# Mutating a minibinder against metallopeptidase ImmA

The target is metallopeptidase ImmA from Campylobacterales, or possibly one domain of it.

Target sequence: MNYAREQFVIAQADIARSKVTNIFPIDPILVAKAYDLEVFTASLPRDVSGQIFYKEKKIFVEATDYITRQVFSIAHEIGHFILHNDGTSHTSKRDTSSSLGLDEKEIEANTFAANLLMPQDEVLRLAGNKYTLDSMASYFGVSSLAMEYRLNKLGVDVYV

Starting binder: MSEEGQEKAIKEYNELLKKAMKEFPGLFFPLTGFGLQGELTKEQKEFAELMKAAAKAIEKKFQ

Predicted starting complex, target first:
Amino acid sequence: MNYAREQFVIAQADIARSKVTNIFPIDPILVAKAYDLEVFTASLPRDVSGQIFYKEKKIFVEATDYITRQVFSIAHEIGHFILHNDGTSHTSKRDTSSSLGLDEKEIEANTFAANLLMPQDEVLRLAGNKYTLDSMASYFGVSSLAMEYRLNKLGVDVYV
Amino acid sequence: MSEEGQEKAIKEYNELLKKAMKEFPGLFFPLTGFGLQGELTKEQKEFAELMKAAAKAIEKKFQ
Repeated sequence: MNYAREQFVIAQADIARSKVTNIFPIDPILVAKAYDLEVFTASLPRDVSGQIFYKEKKIFVEATDYITRQVFSIAHEIGHFILHNDGTSHTSKRDTSSSLGLDEKEIEANTFAANLLMPQDEVLRLAGNKYTLDSMASYFGVSSLAMEYRLNKLGVDVYV
Repeated sequence: MSEEGQEKAIKEYNELLKKAMKEFPGLFFPLTGFGLQGELTKEQKEFAELMKAAAKAIEKKFQ
């Protein structure tokens, strides 16, 4: 993803977040509602974490996933709606199946979701106030793994 | 299940889900926010079990 495209994706995440109260953790269901998207849980096929049906404006996430995973999956599908609406649907597989999970659209949707839920300025603010990895994850309503990945991408060290 | 079988199962499930949304919209209950969830009606619970069974049947078809 080139720099200009990345900045566009980040800007869309900032716009989406601005449509709801700026109180962390960000509730992606409320963000979805601001775009007239409805969010549902369902028993999805094996290895599917989420789906977006563009015309119907409906997002489905796996009912048995942990809440923090559902949060990221919802944010990811909102990203597809804003960035990749091609008129049909998109099915998001879990991250382990192969190199196909690293295509440009998936990278963009992950970038959108990370910036929606964990904006750089707020991450830097907490890191500067000596928050631990786990306390930052709790503050943003994400998994410790997602928080660690975000910090690594931003080049930020945190306290234990 | 093979990668080809998974793709076929996903495609068939999506068509079923899309048809169900069109034909039975009242059986889909949207989330309103984390912490603001109501209980399912009897019909909604039965529909959820039918969709779960359908997902498993579709996956078995493409084993």

All structures and outcomes here are computed predictions, and none has been confirmed by experiment.

## Helix 1 and the target's strands

Problem 1. If we make N14A in the starting binder, do we lose predicted affinity?

Solution. No, we gain it. N14, in helix 1, hydrogen-bonds to target Q51 and T91 and rests against F53, whereas alanine only grazes them. Binder Q6, I10 and Y13 pick up packing, so a smaller residue may let the helix settle better. This design becomes the incumbent, the best so far and the base for further mutations.

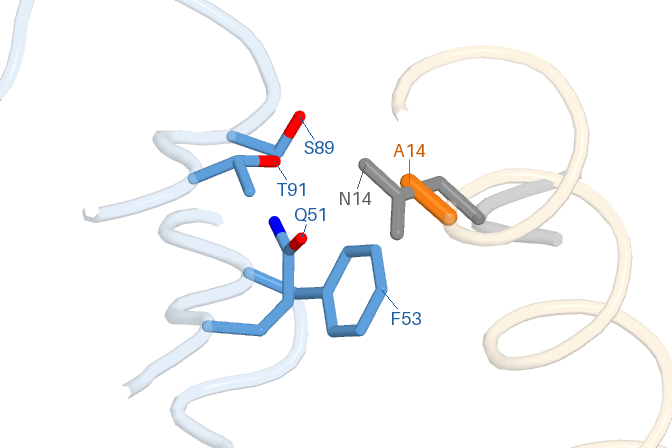
N14A near target Q51, F53 and T91, with the old side chain gray, the new one orange and target residues blue. These views use one predicted model apiece and draw its polar contacts as dashes; a bond that most other predictions lack is treated as absent in the text.

Problem 2. Does L17F compromise predicted binding?

Solution. Yes, severely, and the incumbent stays. L17, in helix 1, nestles against target Q51, F53 and F60. With phenylalanine, the binder cannot be placed reliably. The rigid ring is probably too bulky for this site.

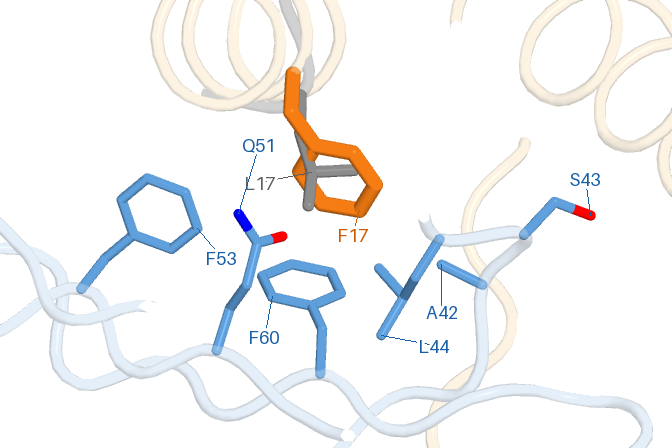
L17F near target Q51, F53 and F60.

Problem 3. What is L17T likely to do to binding?

Solution. It is predicted to diminish it greatly, so L17 stays. Again no dependable complex emerges. Threonine is shorter and more polar, and probably cannot cover target F53 and F60. Together, the two substitutions suggest a need for a nonpolar side chain of leucine's size and shape.

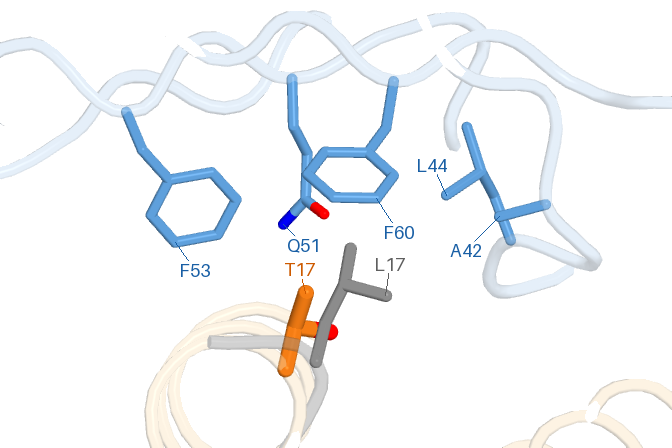
L17T near target L44, F53 and F60.

## The loop and helix 2

Problem 4. What is the predicted effect of F29L+F34R on binding?

Solution. Improvement, and both loop mutations enter the incumbent. F34 lies against target D27, I67 and V71. Arginine retains the backbone hydrogen bond to D27, reaches P25 and hydrogen-bonds to the backbones of target I26 and G141. Its long stem and polar tip seem suited to this mixed surface. Binder L29 skims target F40, without F29's backbone bond to T41. Neither mutation can be credited alone.

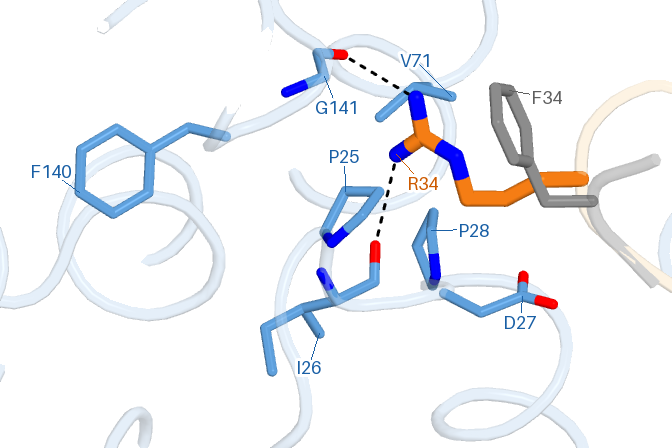
F34R near target P25, I26, D27, V71 and G141.

Problem 5. If we make L40P+A55L, is affinity expected to fall?

Solution. No, it is predicted to rise substantially, and both mutations are carried forward. Binder position 40, in the loop, makes no lasting target contact either way. In helix 2, A55 makes none either, but leucine reaches target S43, L44 and P45. This new nonpolar packing plausibly outweighs the loss of binder E59's hydrogen bond to the target R46 backbone, although proline may also help by stiffening the loop.

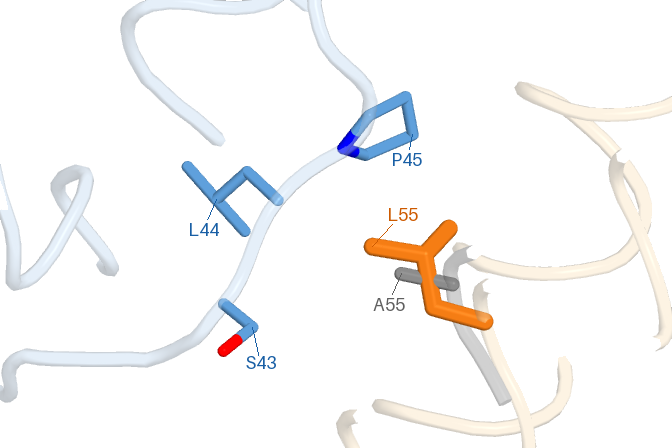
A55L near target S43, L44 and P45.

Problem 6. Does the prediction show L29I+T32M compromising binding?

Solution. No, predicted binding is about the same, and the incumbent stays. In the incumbent, L29 has regained the backbone hydrogen bond to target T41, and isoleucine keeps it, as suits a main-chain interaction. Both T32 and M32 only brush target I29. Binder Q37 loses its hydrogen bond to T41 at no evident net cost.

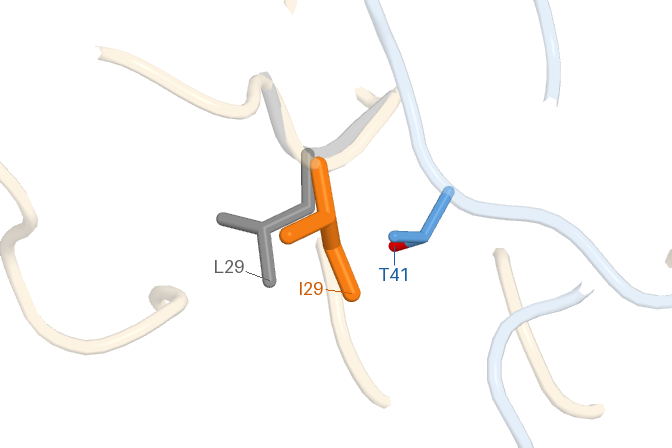
L29I near target T41.

## Along helix 1

Problem 7. How is E7Y+A14H likely to affect binding?

Solution. A decrease is predicted, so neither is kept. Tyrosine gives up E7's salt bridge to target K93 and finds no replacement. Histidine meets target F53 and hydrogen-bonds to S89 and T91. As with N14, extra hydrogen bonds here come with a poorer result than alanine, though the lost salt bridge may share the blame.

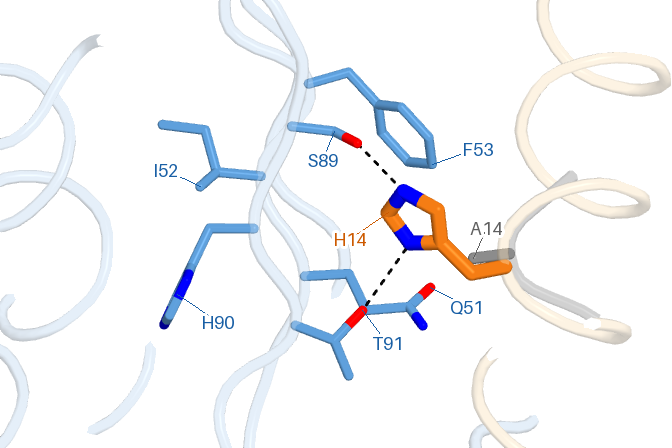
A14H near target F53, S89 and T91.

Problem 8. What change in binding is predicted for M21Q?

Solution. Negligible, and the incumbent stays. M21 lies across target F53, E56, K58 and F60. Glutamine keeps only K58 and F60, and binder K52 leaves target S43. This partly polar patch seems to accept either long, flexible side chain.

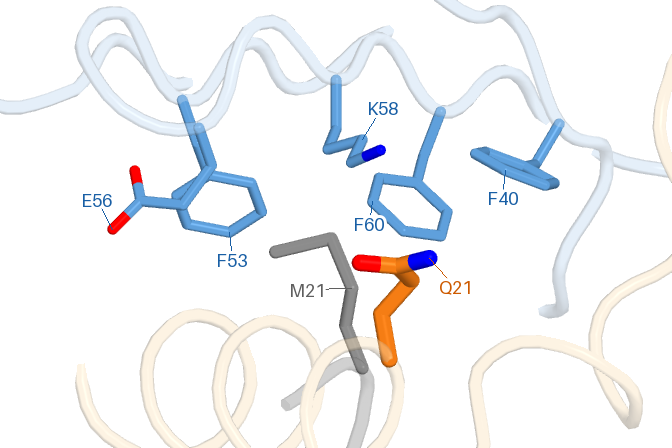
M21Q near target F53, E56, K58 and F60.

## The loop and the helices on either side

Problem 9. If we make R34T+Q37K, do we lose predicted affinity?

Solution. Yes, it falls, and the incumbent stays. Threonine hydrogen-bonds to target D27 but drops arginine's contacts with P25, I26, V71 and G141, presumably because it is too short. Lysine gives up Q37's hydrogen bond to target T41. That bond also vanishes in design 6 without apparent harm, making position 34 the likelier cause.

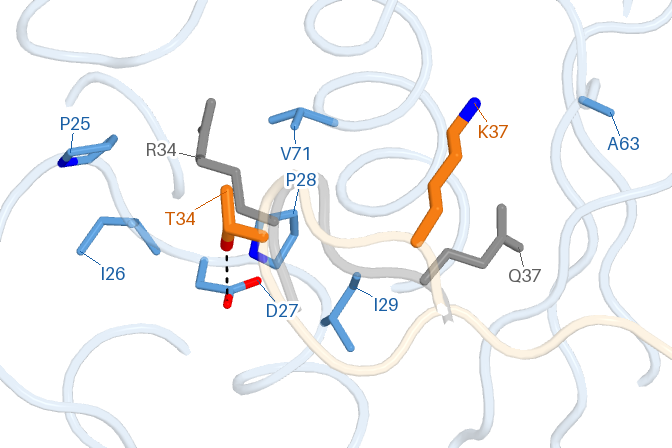
R34T and Q37K, with target P25, I26, D27 and V71.

Problem 10. Is Y13N+L29M predicted to compromise binding?

Solution. Yes, badly, and neither is kept. The binder's placement becomes uncertain. Y13, in helix 1, covers target L44 and P45 and hydrogen-bonds to the S43 backbone, a combination asparagine is probably too small to supply. Since binder position 29 bonds through its backbone, Y13N is the stronger suspect, but it is not tested alone.

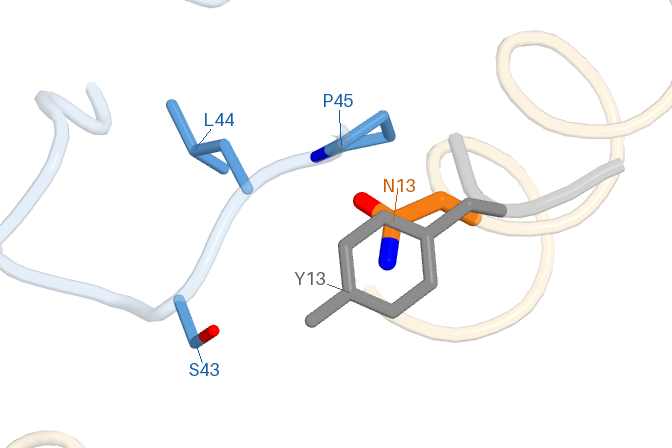
Y13N near target S43, L44 and P45.

Problem 11. What is I10L+R34K likely to do to binding?

Solution. Predicted binding drops sharply, so the incumbent stays. I10, in helix 1, fits against target P45, V48 and T91, while leucine holds only P45. K34 has no persistent target contact, suggesting that positive charge cannot replace arginine's broad hydrogen-bonding tip. Binder E7, Q37 and L55 also lose contacts.

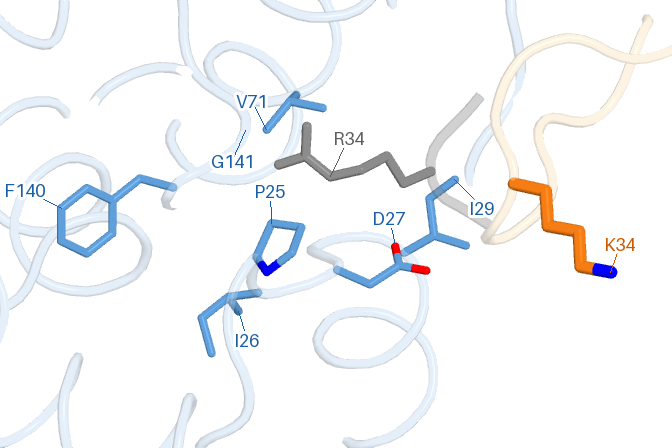
R34K near target I26, D27, V71 and G141.

Problem 12. How would you sum up the predicted effect of P30F+L31V on binding?

Solution. A steep decline, and the incumbent stays. No trustworthy binding arrangement is found. In the incumbent's loop, P30 rests on target F40, while L31 contacts target I29, V39 and T41 and pairs its backbone with V39. Replacing a rigid proline and shortening the leucine could each upset this fit along the target's strand.

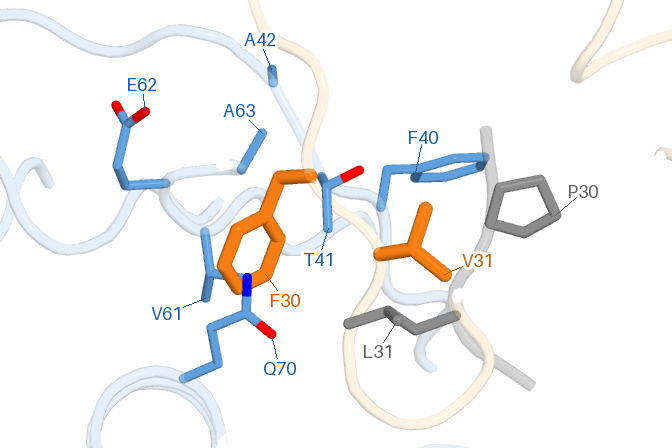
P30F and L31V laid onto the incumbent's pose, near target F40, T41 and V61.

Problem 13. If we make K52L, is affinity expected to fall?

Solution. Yes, by a wide margin, so K52 stays. Both lysine and leucine touch target S43 from helix 2. Elsewhere, binder R34 loses its backbone hydrogen bond to target D27. These contacts do not explain so large a drop.

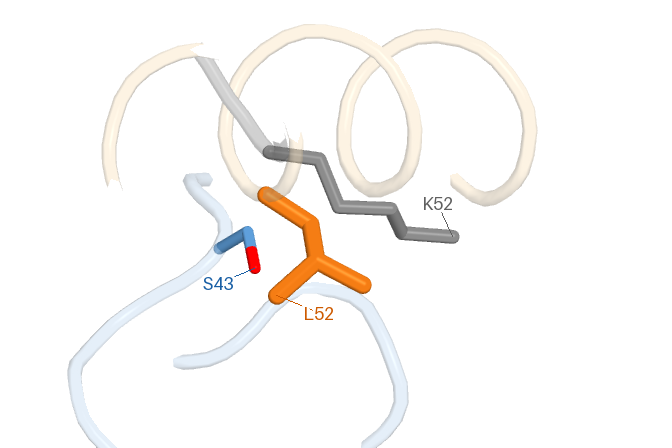
K52L near target S43.

Problem 14. Does I10L+G33A compromise predicted binding?

Solution. Yes, and neither is kept. L10 holds target P45 and V48 but misses T91, hinting that isoleucine's branching fits better. In the loop, G33 and A33 both make only glancing contact with target D27 and I29. Binder R34 loses its bond to the target I26 backbone, and K52 and L55 leave target S43. The added methyl group might shift the loop, so either mutation could be responsible.

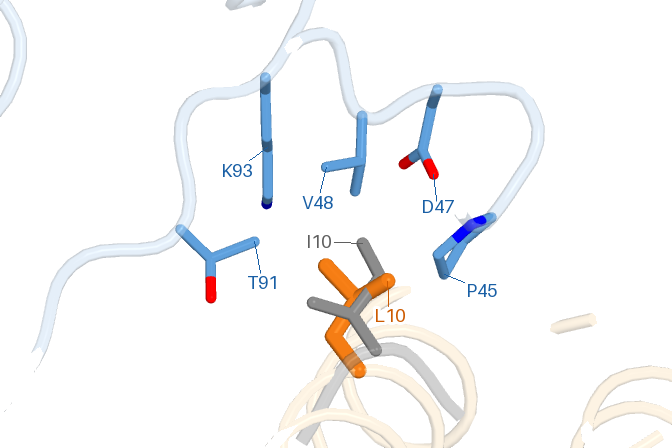
I10L near target P45, V48 and T91.

## Charged edges and nonpolar patches

Problem 15. What is E7Q likely to do to binding?

Solution. Next to nothing is predicted, and the incumbent stays. E7, in helix 1, forms a salt bridge with target K93, which neutral glutamine merely brushes. The bridge appears dispensable. This points toward A14H as the cause of design 7's decline, though tyrosine at position 7 could carry its own cost.

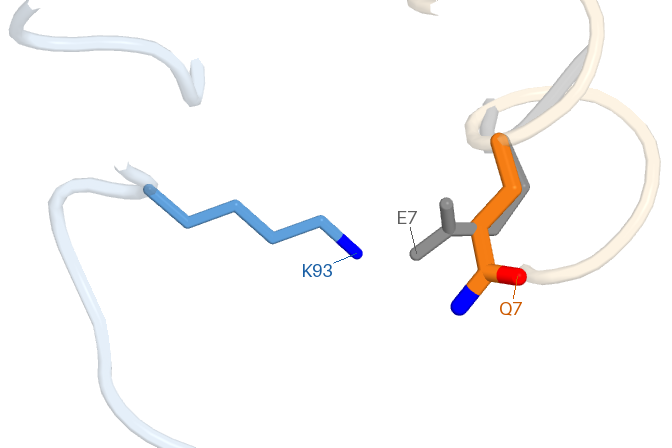
E7Q near target K93.

Problem 16. What is the predicted binding consequence of F28M+E59S?

Solution. A large decline, so the incumbent stays. The complex can no longer be modelled with confidence. F28, in the loop, sits against target F40 and F60, and flexible methionine may match those rings poorly. E59 has only slight contact with target P45 and R46, but serine could weaken helix 2 or remove an attraction to R46. Their effects cannot be separated.

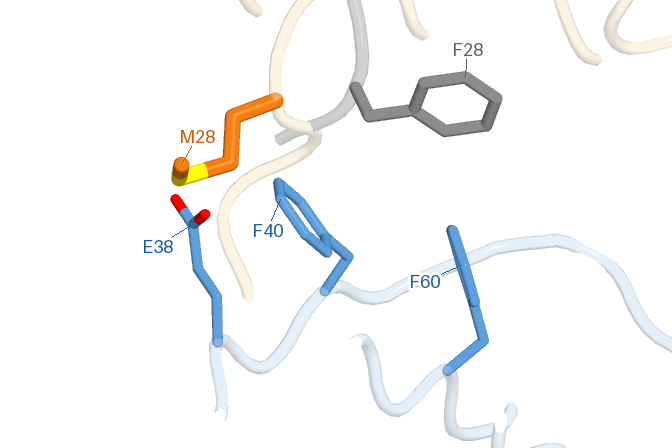
F28M laid onto the incumbent's pose, near target F40 and F60.

Problem 17. If we make F28L+L55W, do we lose predicted affinity?

Solution. Yes, it falls, and neither is kept. L28 still meets target F40 and F60, though without an aromatic ring. W55 touches target P45 but loses leucine's contacts with S43 and L44. Tryptophan may be too large to lie along this target loop, but F28L could also contribute.

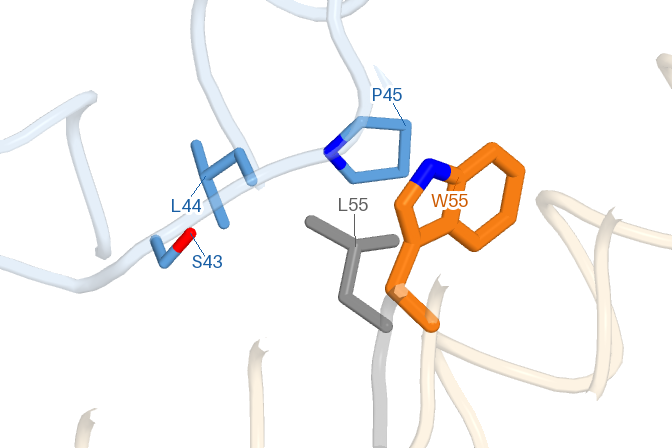
L55W near target S43, L44 and P45.

Problem 18. Is L29A+R34K expected to compromise binding?

Solution. Yes, predicted binding is far weaker, and the incumbent stays. A29 preserves the backbone bond to target T41. K34 keeps only its backbone bond to target D27, losing P25, I26, V71 and G141. This echoes design 11 and implicates the loss of arginine, although R34K is never tested alone.

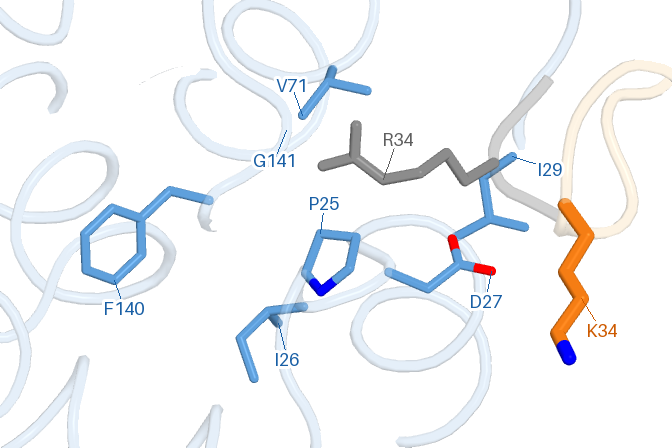
R34K near target P25, I26, D27 and G141.

## What this target wants

The best overall is design 5, which carries N14A+F29L+F34R+L40P+A55L. It has a confidently modelled interface and is predicted to bind far better than the starting binder.

Final binder: MSEEGQEKAIKEYAELLKKAMKEFPGLFLPLTGRGLQGEPTKEQKEFAELMKAALKAIEKKFQ

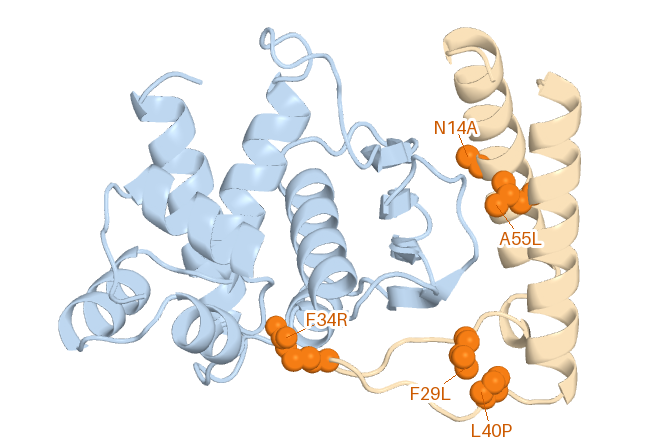
The final complex, with the target pale blue, the binder pale orange and side chains that differ from the start as orange spheres.

In helix 1, the predictions favor a small residue at position 14 and leucine at 17, against target F53 and F60. Paired mutations also support I10 against target P45, V48 and T91, and Y13 along target S43 to P45. In helix 2, they favor a medium-sized nonpolar residue, L55, on that same target loop, and lysine at 52 for reasons that remain unclear.

In the binder's loop, again on evidence from pairs, they favor aromatic F28 against target F40 and F60, with P30 and L31 fitted to the strand at target V39 to T41. Position 34 does best with arginine, which reaches the backbones of target I26 and G141.

Binder positions 7, 21, 29 and 32 tolerate some substitution. The predictions argue against phenylalanine or threonine at 17, leucine at 52 and, less directly, larger polar residues at 14, lysine or threonine at 34 and tryptophan at 55.